The target is a helix-turn-helix domain-containing protein from Streptococcus.

Target sequence: MQDNYTTKGKHLTIDSRRLIERWKKGKSNREIASLLGKDPQTIYTEIKRGTVRKCLGKGRFKEVYSADYAQQSYENNRKRSVKKSRL

Starting nanobody, numbered sequentially along the chain: QVQLVESGGGPVEAGGSLRLSCAASGRTSGLSVMAWFRQAPGKEREFLSVLRWSGGSPSIADSVKGRFTMSRDPAKITVYLQMNGLKPEDTAVYYCAALALRYDYYTGRRTGNFDWGQGTQVTVSS

Folding the sequences together gives this model.
């Protein structure tokens, strides 16, 4: 239960991930980090967490940051962390 | 830290227009971005628009592009959401959000978290 009390605003929220999703189309990771007041490494790690391959058809793919995917991945890892701490 | 007060919501007929305002006060030094979100009943909060306080064109969500626009008044530390061509599916609580950054002595970086307004209800009747 202790893990659930540490929402001090230090984690990226879904709302912040929506901004990253919008900005990734035209801003560098360093610029996004500056706007959100996060370390550039945090943004880099987040983008790796949230980037998926999107099929464009005819065997073509594009890597796209998805806030929904990133949030789900974070939530899944959090479930594991809580479960481990109970052992 | 940053206090945000939204206003301008209310009932409106489909096809109508509303202009929402969000005035920021309190610790507004270091203001980095301001944004609009909305949340319809039973749905997750949805991004609508964001602008950099330092300047530049706002970014508008594709779902409302062409109908919604965002602007600001730096002297009043206020942002606006102009909503045209309103539809029943635009019915939601509209939230203003702001991120102000301040120097964190221990990390040597500017950091901050989003502050949110209480929201203003927009109800679009058919």
């Amino acid at each position: 239960m202790q893990d659930n009390y540490t929402t001090k605003g230090k984690h990226l929220t879904i709302d912040s991930r929506r901004l990253i999703e919008r900005w990734k189309k035209g801003k560098s990771n360093r610029e996004i980090a500056s706007l959100l007041g996060k370390d550039p490494q945090t943004i880099y790690t987040e983008i790796k967490r949230g980037t998926v391959r999107k099929c464009l058809g005819k065997g073509r793919f594009k890597e796209v940051y998805s806030a929904d995917y990133a949030q789900q991945s974070y939530e899944n890892n959090r479930k594991r962390s809580v479960k481990k701490s109970r052992l | 830290q940053v206090q945000l007060v939204e206003s301008g919501g209310g009932p409106v007929e489909a096809g109508g227009s509303l202009r929402l305002s969000c005035a920021a006060s309190g610790r507004t030094s270091g203001l980095s971005v301001m944004a609009w979100f909305r949340q319809a009943p039973g749905k997750e909060r949805e991004f609508l628009s964001v602008l950099r306080w330092s300047g530049g064109s706002p970014s508008i969500a594709d779902s409302v592009k062409g109908r919604f626009t965002m602007s600001r008044d730096p002297a009043k530390i206020t942002v606006y959401l102009q909503m045209n061509g309103l539809k029943p599916e635009d019915t939601a609580v509209y939230y203003c959000a702001a991120l102000a950054l301040r120097y964190d002595y221990y990390t040597g970086r500017r950091t901050g978290n989003f502050d949110w307004g209480q929201g203003t209800q927009v109800t679009v009747s058919s």

All structures here are computed, and every statement about binding is a prediction drawn from a modeled interface rather than a measurement.

The first candidate swaps the binder's serine 32 to valine, which is predicted to be harmful. Ser32, in CDR1, hydrogen bonds to the backbone of target Leu35. Valine has no hydroxyl to offer, and the modeled complex becomes uncertain.

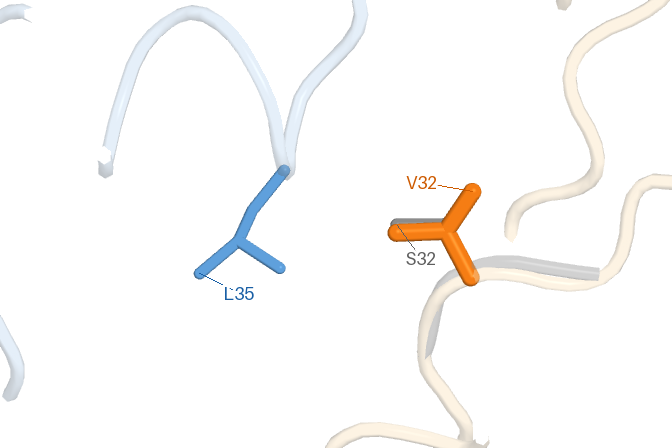
Serine 32 to valine beside target Leu35, overlaid on the earlier pose, with the old side chain gray, the new one orange and target residues blue. Throughout, dashed lines are the polar contacts of just the one model drawn; the text follows the consensus of the predictions, so the two can differ.

Changing serine 32 to glycine also lowers predicted affinity, and no reliable pose emerges. Glycine adds no bulk, so losing the hydrogen bond to Leu35 is a likelier cause than crowding, although added loop flexibility could contribute.

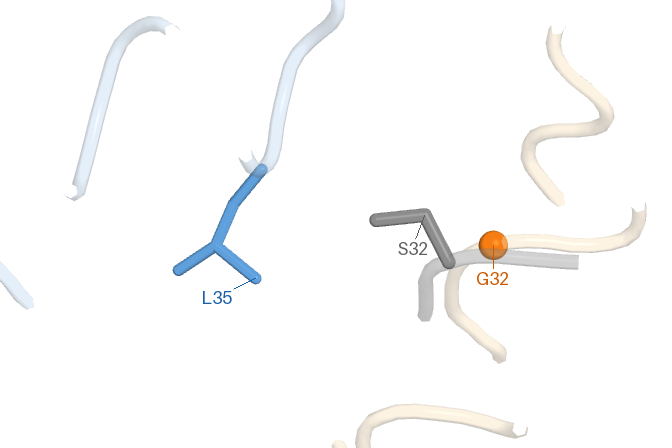
Serine 32 to glycine, with target Leu35.

The next candidate pairs valine 33 to tryptophan with asparagine 113 to tyrosine, and is predicted to be harmful. Val33 in CDR1 rests against target Trp23 and Leu35, while Asn113 in CDR3 only grazes target Lys8 and Lys38. Tryptophan may be too large for that hydrophobic contact, but the placement is uncertain and neither swap can be blamed alone.

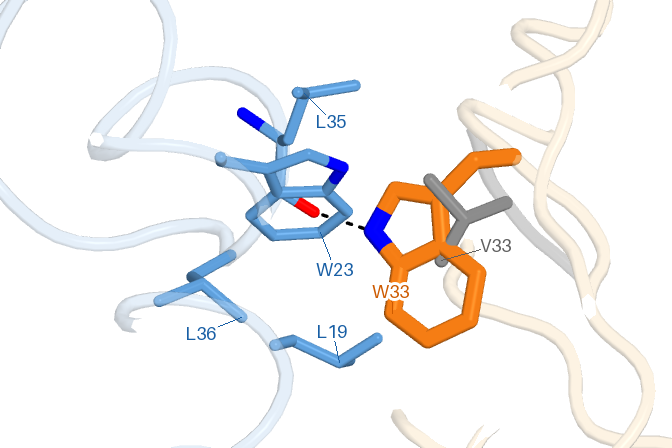
Valine 33 to tryptophan, with target Leu19, Trp23, Leu35 and Leu36.

With serine 59 to tryptophan, predicted affinity is lower. This CDR2 serine lies at the fringe of target Arg22. An indole can stack against arginine, but the binder no longer settles convincingly, perhaps because there is too little room for the ring.

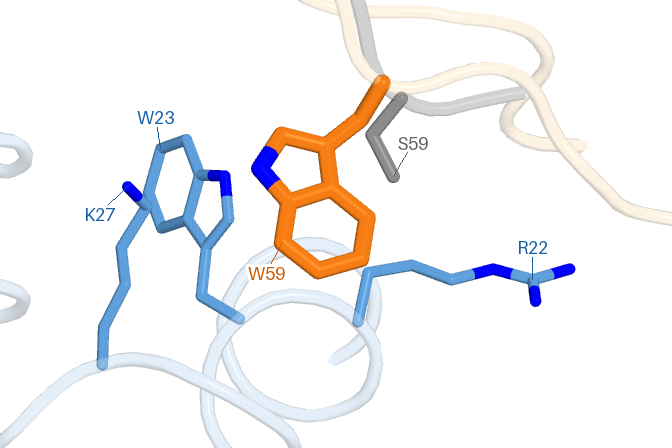
Serine 59 to tryptophan, with target Arg22, Trp23 and Lys27.

Combining serine 32 to histidine with serine 59 to threonine is predicted to be harmful. Both side chains remain polar, but they are bulkier than the serines that bond to target Leu35 and brush Arg22. The resulting complex is too uncertain to show which swap matters.

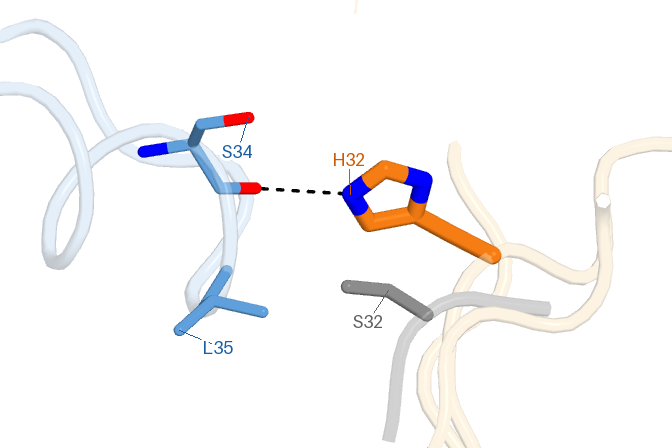
Serine 32 to histidine, with target Ser34 and Leu35.

Swapping leucine 99 to glutamate lowers predicted affinity. Leu99 in CDR3 lies against target Leu36, and its replacement leaves no dependable pose. A charged carboxylate is probably a poor partner for this nonpolar surface.

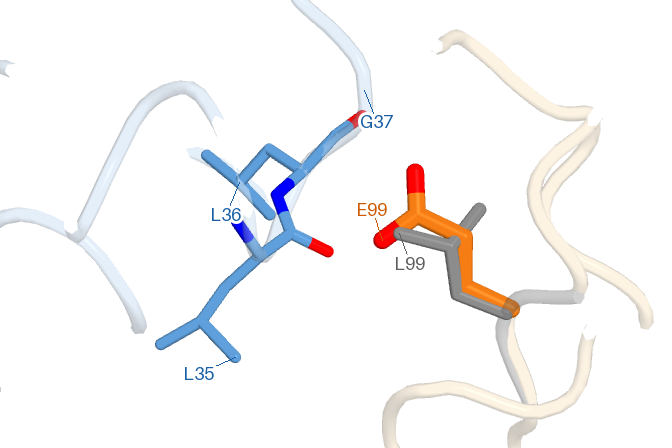
Leucine 99 to glutamate, overlaid on the earlier pose, with target Leu35, Leu36 and Gly37.

Threonine 107 to tyrosine is predicted to be helpful. The CDR3 threonine makes no lasting contact, whereas tyrosine lies against target Lys8 and Lys10 and hydrogen bonds to the Lys8 backbone. Aromatic rings suit the long hydrocarbon stems of lysines, which may explain the gain. Binder Tyr106 also meets target Tyr5, while binder Arg109 loses its salt bridge to target Asp39. This candidate becomes the parent sequence, on which the following swaps are made.

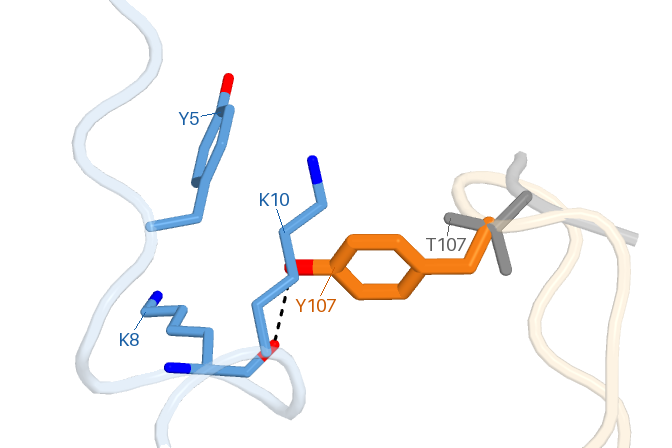
Threonine 107 to tyrosine, with the old binder overlaid on the new pose, beside target Tyr5, Lys8 and Lys10.

For serine 32 to threonine, predicted affinity falls below that of the parent sequence, and the pose is unresolved. Threonine keeps a hydroxyl, so that group alone is not enough. The bond to the target's Leu35 backbone seems to need a small, unbranched donor.

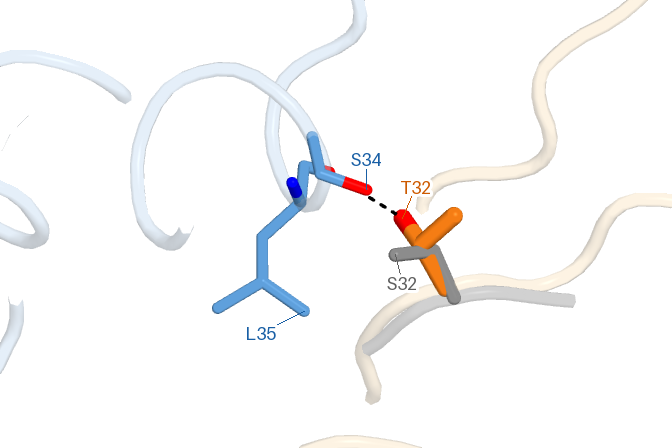
Serine 32 to threonine, with target Ser34 and Leu35.

A candidate carrying valine 50 to isoleucine and tyrosine 106 to lysine has lower predicted affinity. Val50 in CDR2 nestles against target Leu19 and Trp23, and Tyr106 touches target Tyr5. Isoleucine could crowd the first site, and lysine removes a ring from the second, but without a trustworthy pose neither explanation can be checked.

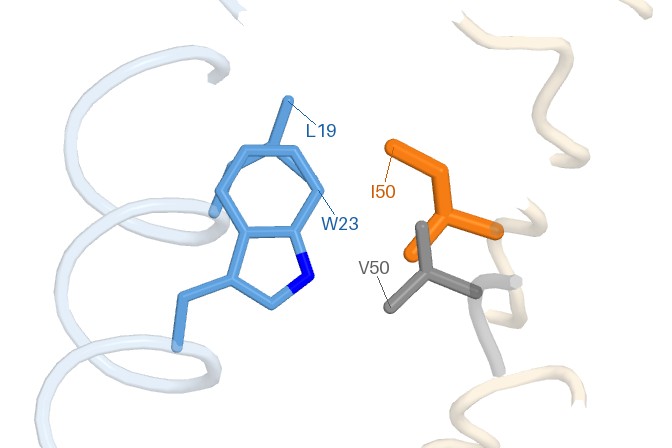
Valine 50 to isoleucine, with target Leu19 and Trp23.

Valine 50 to isoleucine together with arginine 52 to histidine is predicted to be very harmful. Arg52 in CDR2 forms a salt bridge with target Glu31 and contacts Leu35, though it also lies near the like-charged Lys27. Histidine, shorter and mostly neutral, probably cannot keep that bridge, and no clear binding mode remains. Both candidates with Ile50 fare worse, but that swap is never tested alone.

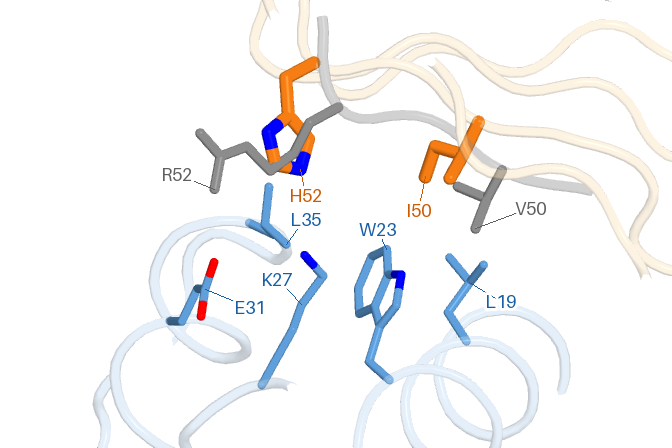
Arginine 52 to histidine and valine 50 to isoleucine, with target Leu19, Trp23, Lys27, Glu31 and Leu35.

Tyrosine 107 to tryptophan is predicted to be harmless, with no real gain. Tryptophan still leans on target Lys8 but gives up the backbone hydrogen bond and the Lys10 contact. Binder Arg109 regains its bridge to Asp39, while binder Val33 and Tyr106 lose touch with Leu35 and Tyr5, respectively. These changes apparently balance, and the parent sequence keeps tyrosine.

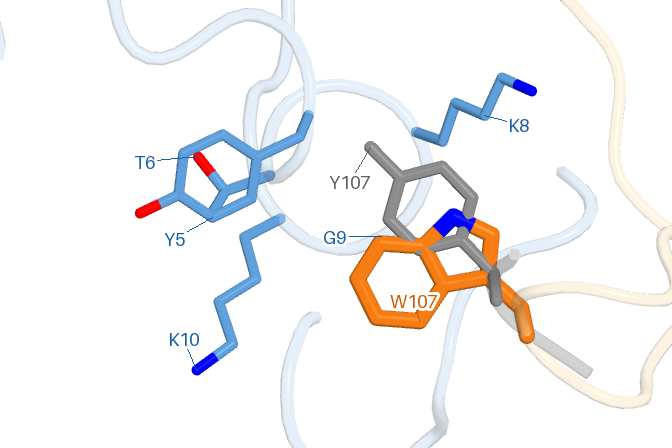
Tyrosine 107 to tryptophan, with target Tyr5, Thr6, Lys8, Gly9 and Lys10.

Predicted affinity is essentially unchanged by tyrosine 106 to arginine with threonine 111 to serine. Arg106 finds no stable partner in place of target Tyr5, and Ser111 skims target Gly37 just as threonine does. The Tyr5 contact therefore looks dispensable. Neither CDR3 swap is kept.

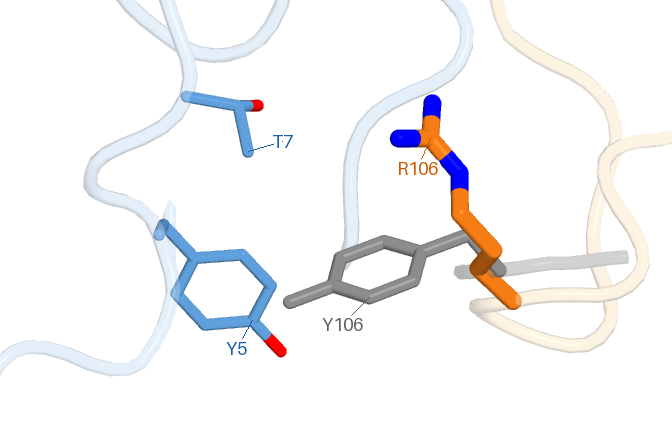
Tyrosine 106 to arginine, with target Tyr5 and Thr7.

With arginine 52 to glutamate, predicted affinity is much higher. Glutamate replaces the repulsion from target Lys27 with a salt bridge and keeps the Leu35 contact. The old bridge to Glu31 goes, as does binder Tyr106's contact with Tyr5. Although both charges are within reach of this position, pairing with Lys27 appears to be worth much more. Glu52 joins Tyr107 in the parent sequence.

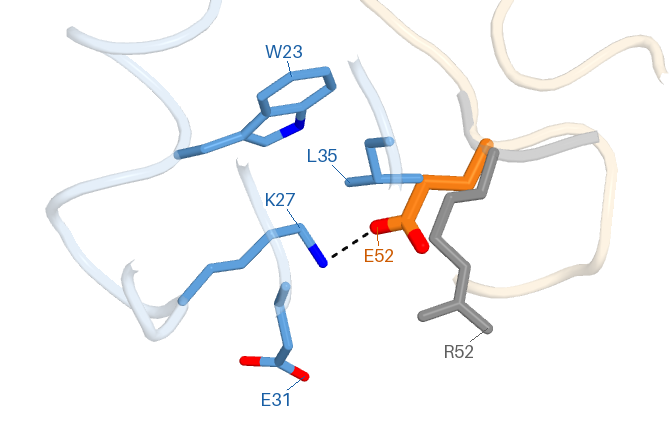
Arginine 52 to glutamate, with target Trp23, Lys27, Glu31 and Leu35.

Leucine 101 to alanine plus tyrosine 107 to isoleucine is predicted to be harmful. Leu101 in CDR3 covers target Leu36 and Gly37, whereas alanine scarcely reaches Gly37, and Ile107 loses tyrosine's hold on Lys8. The binder shifts, with its Ser59, Gly112 and Asn113 forming hydrogen bonds to target Arg22, Lys38 and Gly9, respectively. Its Arg109 and Phe114 meanwhile part from Lys38 and Leu36. The new bonds apparently do not repay the lost packing, though the cost cannot be divided between the swaps.

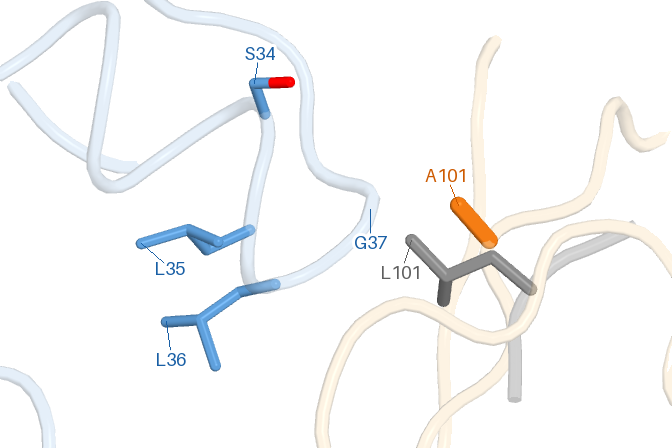
Leucine 101 to alanine, with target Ser34, Leu35, Leu36 and Gly37.

Glycine 55 to serine with phenylalanine 114 to leucine raises predicted affinity. Position 55 in CDR2 makes no persistent contact in either form. In CDR3, Phe114 touches target Leu19 and Leu36, while Leu114 rests against Asp15 instead, and binder Tyr107 loses its bond to the Lys8 backbone. These contacts do not explain the gain, and neither swap can claim it alone. Both enter the parent sequence.

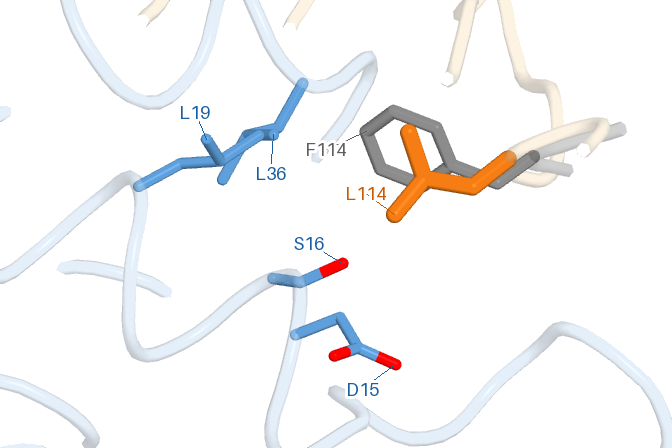
Phenylalanine 114 to leucine, with target Asp15, Ser16, Leu19 and Leu36.

Swapping leucine 99 to phenylalanine is predicted to be harmful. The ring still contacts target Leu36, so no lost partner accounts for the decline. Since glutamate also fares worse here, the site probably favors leucine's shape as well as its hydrophobicity.

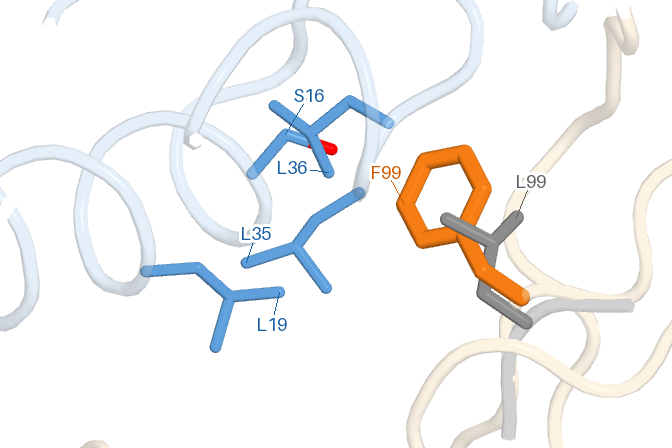
Leucine 99 to phenylalanine, with target Ser16, Leu19, Leu35 and Leu36.

The best design carries arginine 52 to glutamate, glycine 55 to serine, threonine 107 to tyrosine and phenylalanine 114 to leucine. Its predicted affinity is much higher than that of the starting nanobody, and its interface is modeled with confidence.

Final sequence: QVQLVESGGGPVEAGGSLRLSCAASGRTSGLSVMAWFRQAPGKEREFLSVLEWSSGSPSIADSVKGRFTMSRDPAKITVYLQMNGLKPEDTAVYYCAALALRYDYYYGRRTGNLDWGQGTQVTVSS

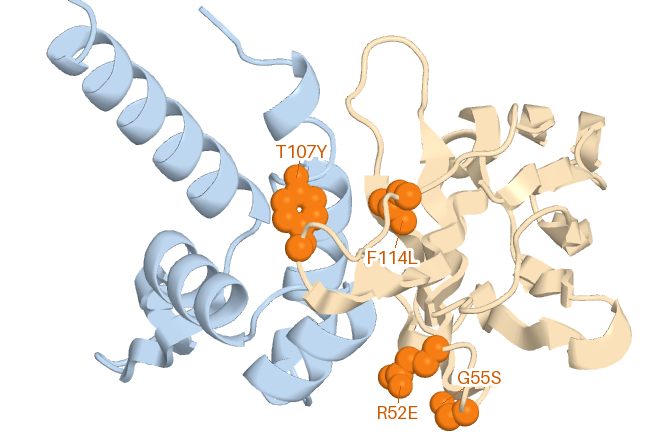
The final complex, with the target pale blue, the binder pale orange and the side chains that differ from the start as orange spheres.

Against this target, the predictions favor a binder that covers the hydrophobic patch of Leu19, Trp23, Leu35 and Leu36 with modest aliphatic side chains, here Val33, Val50, Leu99 and Leu101. They most clearly favor glutamate at binder position 52, facing target Lys27. They also prefer serine at 32 for the Leu35 backbone and an aromatic ring at 107 beside Lys8 and Lys10; in the final model, Tyr107 contacts and hydrogen bonds to Lys10. A small Ser59 bonds to target Arg22, and Leu114 with Ser55 is favored as a pair.

The binder's framework, left untested, supplies much of the remaining interface. Phe37, Phe47 and Trp116 together cover target Asp15, Arg18, Leu19 and Arg22, while Arg45 pairs with target Asp15 and Asp62 with target Arg22 and Lys25. The predictions argue against replacing Ser32, placing a positive charge at 52, a large ring at 59, or glutamate or phenylalanine at 99. On the weaker evidence of paired swaps, they also discourage enlarging Val33 or Val50 and trimming Leu101.